# Designing a nanobody against a Chloroflexota VOC family protein

Target sequence: MREDGMQVKGLTWLGLRTTQFEEMVKFFRDVMGMQPIRDDPEIAGFQLTNGTQLELYRPEEPFHAFFTTGPVVAFWVDDVDAARATMEAAGIEFIGPIQRAGKTRWNHFRAPDGTVFEILSRADEES

Starting nanobody: QVQLVESGGGLVQAEGSLRLSCLVSGDIGGNYFLGWYRQAPGKQREFVARIYGDGVTSYADSVRGRFTISKDNSKKTLYLQMGSLQPEDTAVYYCRLYTYDDYWGQGTQVTVSS

The two are predicted to dock like this:
Amino acid sequence: MREDGMQVKGLTWLGLRTTQFEEMVKFFRDVMGMQPIRDDPEIAGFQLTNGTQLELYRPEEPFHAFFTTGPVVAFWVDDVDAARATMEAAGIEFIGPIQRAGKTRWNHFRAPDGTVFEILSRADEES
Amino acid sequence: QVQLVESGGGLVQAEGSLRLSCLVSGDIGGNYFLGWYRQAPGKQREFVARIYGDGVTSYADSVRGRFTISKDNSKKTLYLQMGSLQPEDTAVYYCRLYTYDDYWGQGTQVTVSS
């Protein structure tokens, strides 16, 4: 691990776009026994006991149309802005602008083989 | 952090109108939607309306044509204009921000009397 580079601290989220939304919701809820946490008609969410979330998207969901290479995994990093800059300097293609909600930042990218992944960071909650 | 505070609920007669507000504090950018959900006594929470960051809206069939969702980005406020209210619209109404971290308000009571 490089001392001056990005540190990847774990996997934190998995997203999957599917044309078989109802069947996949049933699978994760009934067969895998995951706890639902979303009730939106286009989006289903599940909470795992370790804090990781799994989300399913209908094709009509507007933000994830590029989820075309299978499940998308989010890597937890210290700082999405810095990580993106480092990764772009290394030739990695990012998809869209960095997303922000409160202290959370995330951004999707394509690995060298085209597979879609994500980086995500959360700032500490200090008042 | 992100916080949502609803207001504007109350008692209104059938066929009346009411406007709910939701003040959204905290940094928000990129792709997101804001929405209203409601829960009547003894029922599951149900979708009412949502508006995306780019302004696209979606409504539940039961409220289409009667309710209007909108946002004022400068005031960081989400609105739900409710018209032609019926007793079946009685519920606690919740504001939601959808993003990686799912955020909900505490809810505001709407009661429609006949």
């Amino acid at each position: 691990m490089r001392e001056d580079g990005m540190q990847v601290k774990g996997l934190t989220w998995l997203g999957l776009r599917t044309t078989q939304f109802e069947e996949m919701v049933k699978f994760f809820r009934d067969v895998m026994g995951m706890q639902p946490i979303r009730d939106d008609p286009e989006i289903a969410g599940f909470q795992l006991t370790n804090g990781t979330q799994l989300e399913l998207y209908r094709p009509e969901e507007p933000f994830h149309a590029f989820f075309t290479t299978g499940p998308v995994v989010a890597f937890w990093v210290d700082d999405v802005d810095a990580a993106r800059a480092t990764m772009e300097a290394a030739g990695i293609e990012f998809i869209g602008p960095i997303q922000r909600a409160g202290k959370t930042r995330w951004n999707h990218f394509r690995a060298p083989d085209g597979t879609v992944f994500e980086i995500l960071s959360r700032a500490d909650e200090e008042s | 952090q992100v916080q949502l505070v609803e207001s504007g609920g109350g008692l209104v007669q059938a066929e009346g109108s009411l406007r709910l507000s939701c003040l959204v504090s905290g940094d928000i950018g990129g792709n997101y939607f804001l929405g209203w959900y409601r829960q009547a006594p003894g029922k599951q929470r149900e979708f009412v309306a949502r508006i995306y960051g780019d302004g696209v809206t979606s409504y539940a069939d039961s409220v289409r044509g009667r309710f209007t969702i909108s946002k004022d980005n400068s005031k960081k406020t989400l609105y739900l204009q409710m018209g032609s209210l019926q007793p079946e619209d009685t519920a606690v109404y919740y504001c939601r921000l959808y993003t990686y971290d799912d955020y909900w308000g505490q809810g505001t009571q709407v009661t429609v009397s006949s």

The site on this VOC family protein spans strands bearing Trp13, Glu55, Trp106 and Glu118, an acidic loop at Asp39 to Glu42, and the surroundings of Phe63 and Arg100. Nanobody numbering is sequential, and every mutation is in the nanobody. Structures and effects alike come from computed comparisons of modelled interfaces, not from measurement. Each trial is compared with the parent, the best design so far.

## CDR3's tyrosines and CDR1

Q: What do Ile28Arg in CDR1 and Tyr100Gln in CDR3 do in trial 1?

A: They are probably harmful, by the model, and the parent stays. Ile28 only grazes the target, whereas Tyr100 lies against target Trp13, Trp106 and Leu120 and hydrogen-bonds to Glu118. The variant cannot be placed reliably, and the lost ring is the likelier cause.

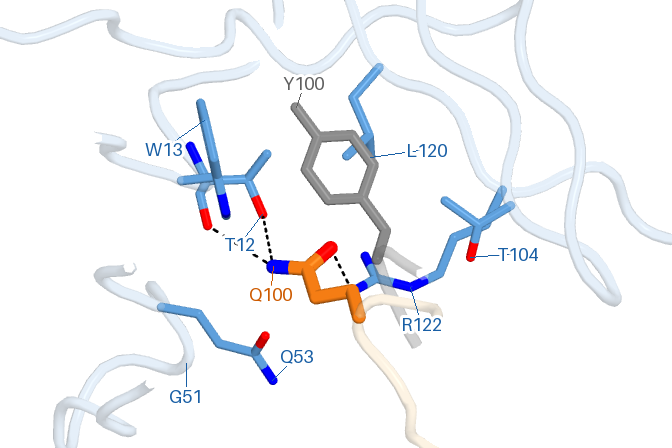
Tyr100Gln near target Trp13, Thr104 and Leu120, with the old side chain gray, the new one orange and target residues blue. Only one of the repeated predictions is pictured each time, with dashes for its possible hydrogen bonds; only those that persist from model to model count as bonds in the text.

Q: How does trial 2, Gly30Tyr with Tyr98Gln, fare?

A: Predicted affinity falls, so both are dropped. Tyr98 rests on target Arg38 and Ile43 and hydrogen-bonds to Glu55, while Gly30 brushes target Gln99. No dependable complex emerges, perhaps from lost packing at 98 or crowding at 30.

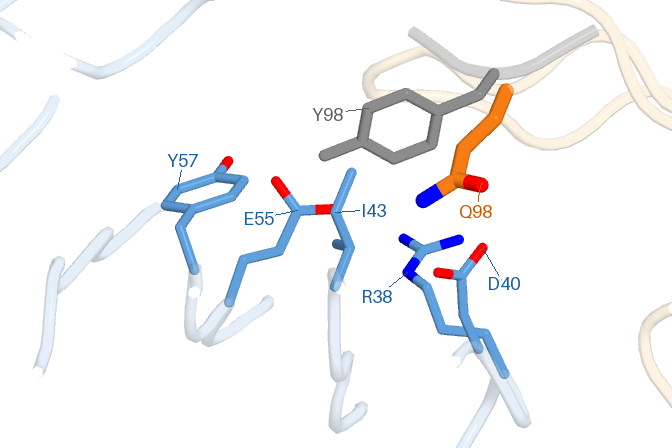
Tyr98Gln with target Arg38, Ile43 and Glu55.

## CDR2, its partners and the target's acidic loop

Q: Trial 3 combines Asp27Glu, Gly29Trp and Arg50Phe. What follows?

A: The set is predicted to be strongly deleterious and is discarded. In the parent, Asp27 forms a salt bridge with target Arg100, Gly29 bonds to that residue's backbone, and Arg50 pairs with target Asp40 and Glu42. Phenylalanine cannot replace those charge pairs, but with the binding mode unresolved, any of the mutations could be responsible.

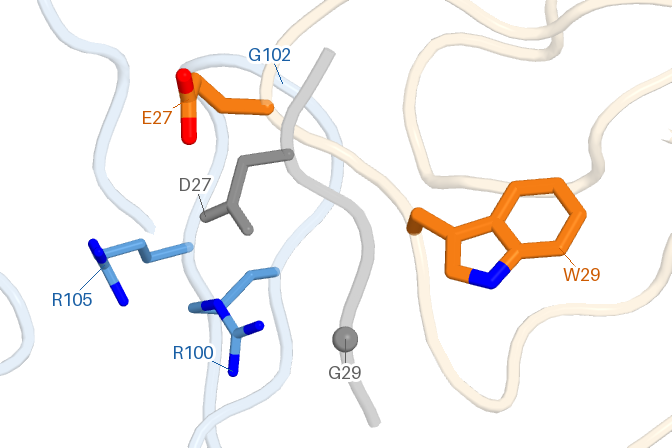
Asp27Glu and Gly29Trp, laid onto the parent's pose, near target Arg100 and Gly102.

Q: What about Arg50Leu with Tyr52Thr, in trial 4?

A: This variant is far less likely to bind, by the model, and is set aside. Its placement is uncertain. Leucine offers the acidic loop no polar partner, and threonine is probably too short to replace Tyr52 against target Pro62 and Phe63.

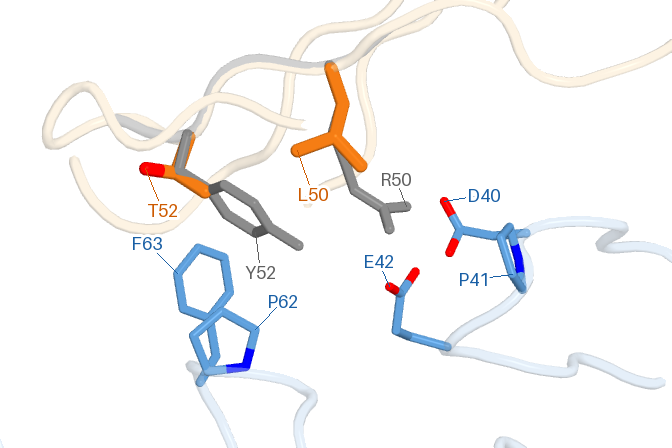
Tyr52Thr and Arg50Leu, overlaid on the parent's pose, with target Asp40, Glu42, Pro62 and Phe63.

Q: What comes of Arg50Gly and Asp102Ser in trial 5?

A: Predicted affinity probably falls, and the parent remains. The mutations remove the salt bridges from Arg50 to the acidic loop and from Asp102 to target Arg38. The model finds no convincing arrangement, and the two losses cannot be separated here.

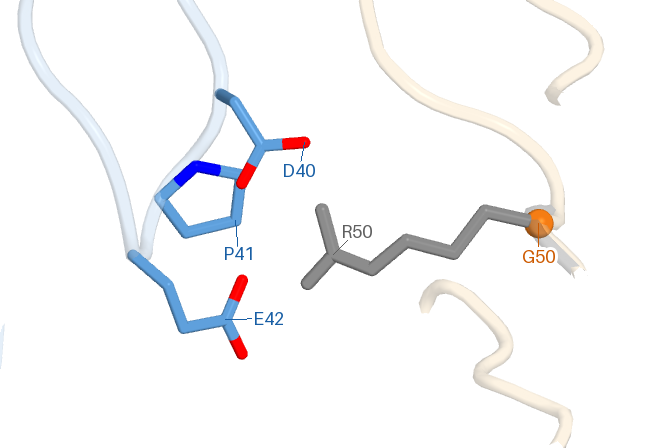
Arg50Gly on the parent's pose, beside target Asp40, Pro41 and Glu42.

Q: How do Tyr52Asn and Tyr100Leu perform in trial 6?

A: They are predicted to be very harmful and are not kept. Both remove rings that lie against aromatic target residues, and leucine cannot hydrogen-bond to target Glu118. Either loss might explain why no reliable complex appears.

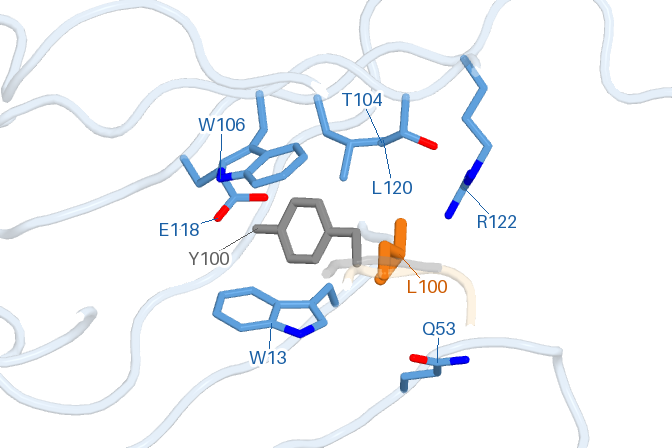
Tyr100Leu among target Trp13, Trp106, Glu118 and Leu120.

Q: Trial 7 makes Gly29Asn, Arg50Gln and Gly53Ser. What is the result?

A: Predicted affinity rises, and this becomes the parent. Asn29 keeps the backbone bond to target Arg100 and adds packing, while Ser53 skims target Phe63. Gln50 trades arginine's salt bridges for contact with target Pro41 and a hydrogen bond to Glu42, and nanobody Arg96 now pairs with target Asp40. Credit is shared, but position 50 seems to need polarity more than charge.

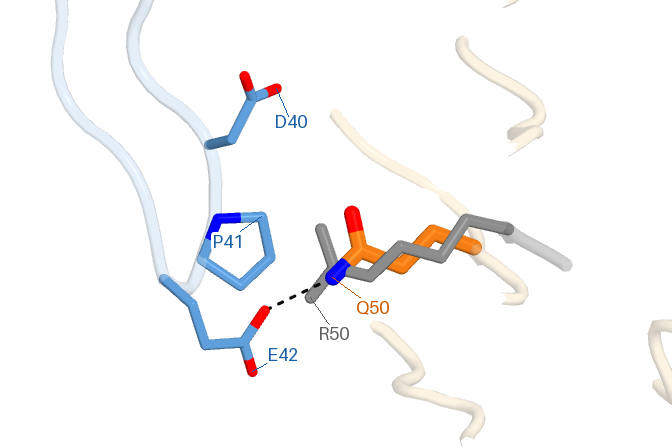
Arg50Gln with target Asp40, Pro41 and Glu42.

## CDR3 against the target's strands

Q: What happens with Tyr98Glu, Tyr100Phe and Tyr103Gly in trial 8?

A: Predicted affinity falls sharply, and the parent stands. The variant has no well-defined position on the target. Glu98 would bring negative charge toward target Glu55, and Phe100 lacks the hydroxyl that bonds to target Glu118. Tyr103 makes little contact, though glycine there might loosen the loop.

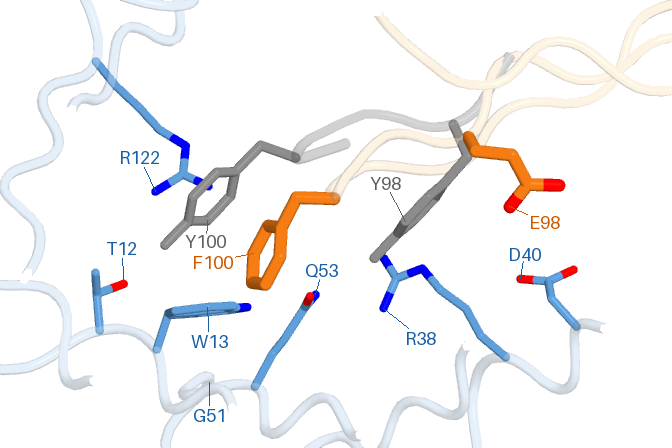
Tyr100Phe and Tyr98Glu, superimposed on the parent's pose, with target Trp13, Arg38 and Asp40.

Q: Trial 9 pairs Ser58Lys in CDR2 with Tyr100His. How does it do?

A: The pair is predicted to be beneficial and is carried forward. Ser58 hardly reaches target Glu42, whereas Lys58 forms a salt bridge with it and lies against Pro41. His100 loses contact with target Thr104 but keeps Trp13, Trp106, Leu120 and the Glu118 hydrogen bond. Unlike glutamine, leucine or phenylalanine, it offers both a ring and a donor, although the gain could come from Lys58.

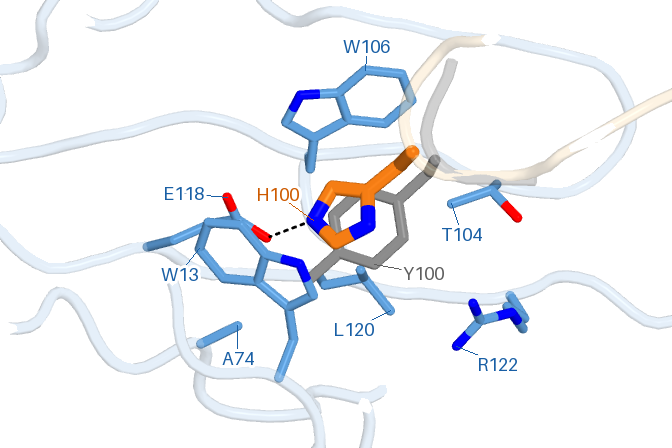
Tyr100His among target Trp13, Trp106, Glu118 and Leu120.

## CDR1 and the flanks of CDR3

Q: What is the effect of Asn31Asp and Asp102Ser in trial 10?

A: They are predicted to be neutral, so the parent is retained. Asp31 touches target Phe63 and makes a backbone-mediated bond with Gln99, just as asparagine does. Ser102 gives up the salt bridge to target Arg38, which therefore looks dispensable and points to Arg50Gly as the problem in trial 5.

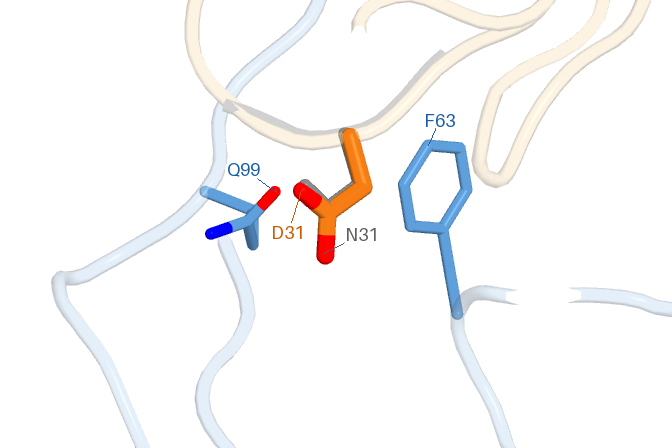
Asn31Asp with target Phe63 and Gln99.

Q: What does Phe33Met do alone, in trial 11?

A: It is predicted to be helpful and joins the parent. Phe33 presses on target Asp40 and Ile43, while Met33 only grazes Asp40. The contacts do not explain the gain.

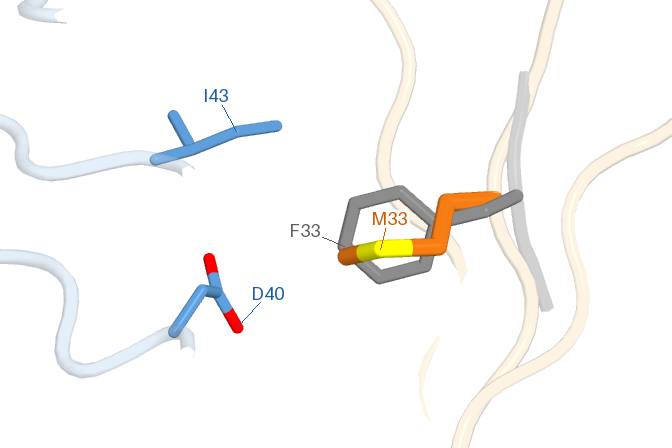
Phe33Met beside target Asp40 and Ile43.

Q: Trial 12 combines the reversion Asn29Gly with Asp102Arg. What results?

A: The variant is more likely to bind, by the model, and becomes the parent. Gly29 keeps the backbone bond to target Arg100 but loses the packing. Arg102 exchanges aspartate's pairing with target Arg38 for salt bridges to Asp39 and Glu55 and contact with Ile37. This match to an acidic patch plausibly drives the gain, even as nanobody Lys58 loses its salt bridge and Arg45 nears the like charge of target Arg38.

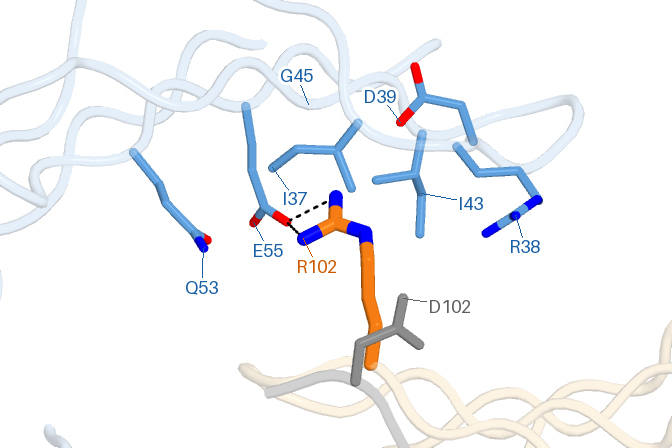
Asp102Arg with target Ile37, Arg38, Asp39 and Glu55.

Q: How do Gly29Leu, Tyr32Thr and Tyr98Arg fare in trial 13?

A: Predicted affinity holds about level, and none is adopted. Leu29 adds packing on target Arg100, and position 32 still only brushes target Phe63. Arg98 forms salt bridges with target Asp39 and Glu55 but gives up tyrosine's contact with Ile43 and hydrogen bond to Tyr57. Gains and losses may cancel.

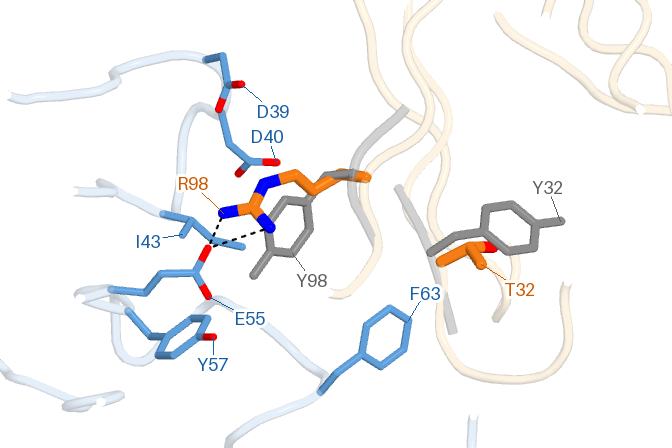
Tyr98Arg and Tyr32Thr with target Asp39, Ile43, Glu55 and Phe63.

Q: And Gly29Ile with Tyr98Lys, in trial 14?

A: Predicted affinity rises, and both are kept. Ile29 lies against target Arg100 with the backbone bond intact. Lys98 forms a salt bridge with target Glu55 and, unlike arginine, retains contact with Ile43, perhaps thanks to its slimmer tip. Nanobody Met33 also settles against target Ile43 and Phe63. Neither mutation can claim the gain alone.

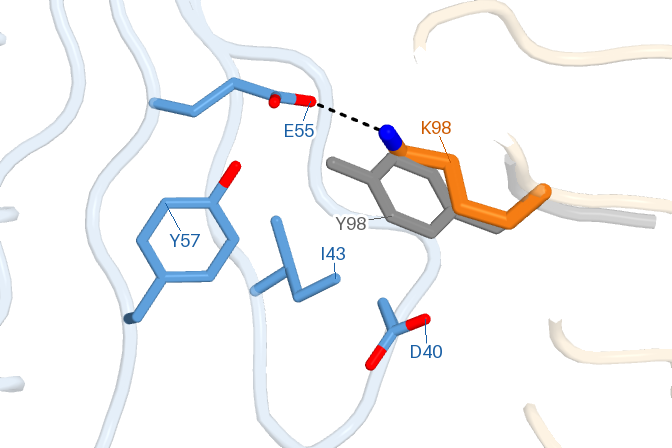
Tyr98Lys with target Ile43, Glu55 and Tyr57.

Q: What do Gly30Pro and Tyr52Gly do in trial 15?

A: They are predicted to be highly deleterious, and the parent stays. Glycine removes Tyr52's packing on target Pro62 and Phe63 and its hydrogen bond to Glu42, while proline may distort CDR1. The model cannot settle on a complex.

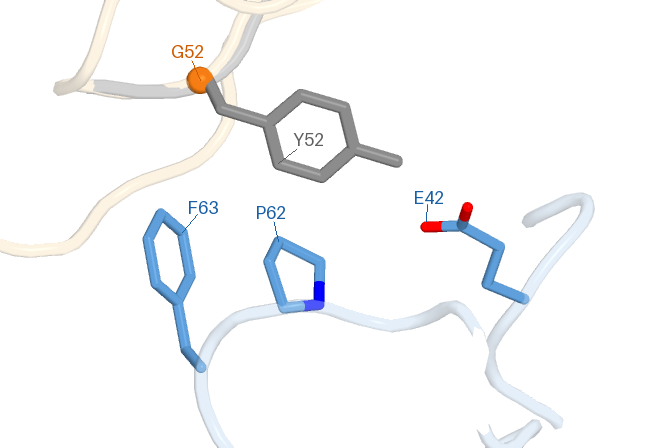
Tyr52Gly, laid onto the parent's pose, with target Glu42, Pro62 and Phe63.

## The whole interface

The best design comes from trial 14, with predicted affinity far above the start and a confidently modelled interface. It carries Gly29Ile, Phe33Met, Arg50Gln, Gly53Ser, Ser58Lys, Tyr98Lys, Tyr100His and Asp102Arg.

Final nanobody: QVQLVESGGGLVQAEGSLRLSCLVSGDIIGNYMLGWYRQAPGKQREFVAQIYSDGVTKYADSVRGRFTISKDNSKKTLYLQMGSLQPEDTAVYYCRLKTHDRYWGQGTQVTVSS

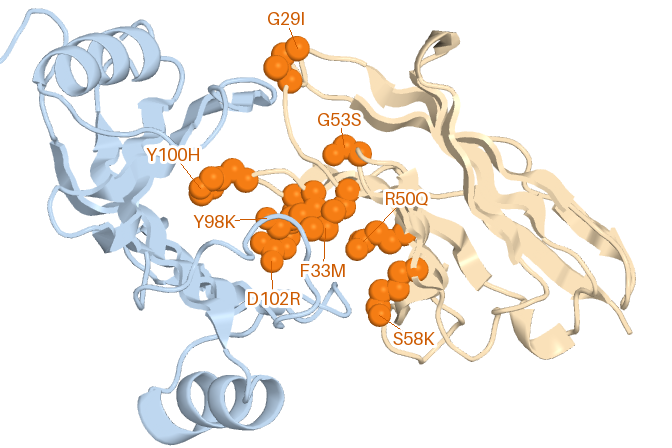
The final complex, with the target pale blue, the nanobody pale orange and side chains that differ from the start as orange spheres.

The predictions favor positive nanobody side chains facing the target's acids: Lys58 at Glu42, Arg96 at Asp39 and Asp40, Lys98 at Glu55, and Arg102 at Asp39 and Glu55. Nanobody Asp27 and Asp101 complement target Arg100 and Arg122.

They also favor a hydrogen-bonding ring at nanobody position 100, tyrosine at 52 against target Pro62 and Phe63, and methionine over phenylalanine at 33. Position 29 accepts several side chains while its backbone bonds to target Arg100.

Judging from combined mutations, the changes to avoid are shrinking Tyr52, replacing Gly30 with tyrosine or proline, a nonpolar residue or glycine at 50, glutamine or glutamate at 98, and losing either the ring or the donor at 100.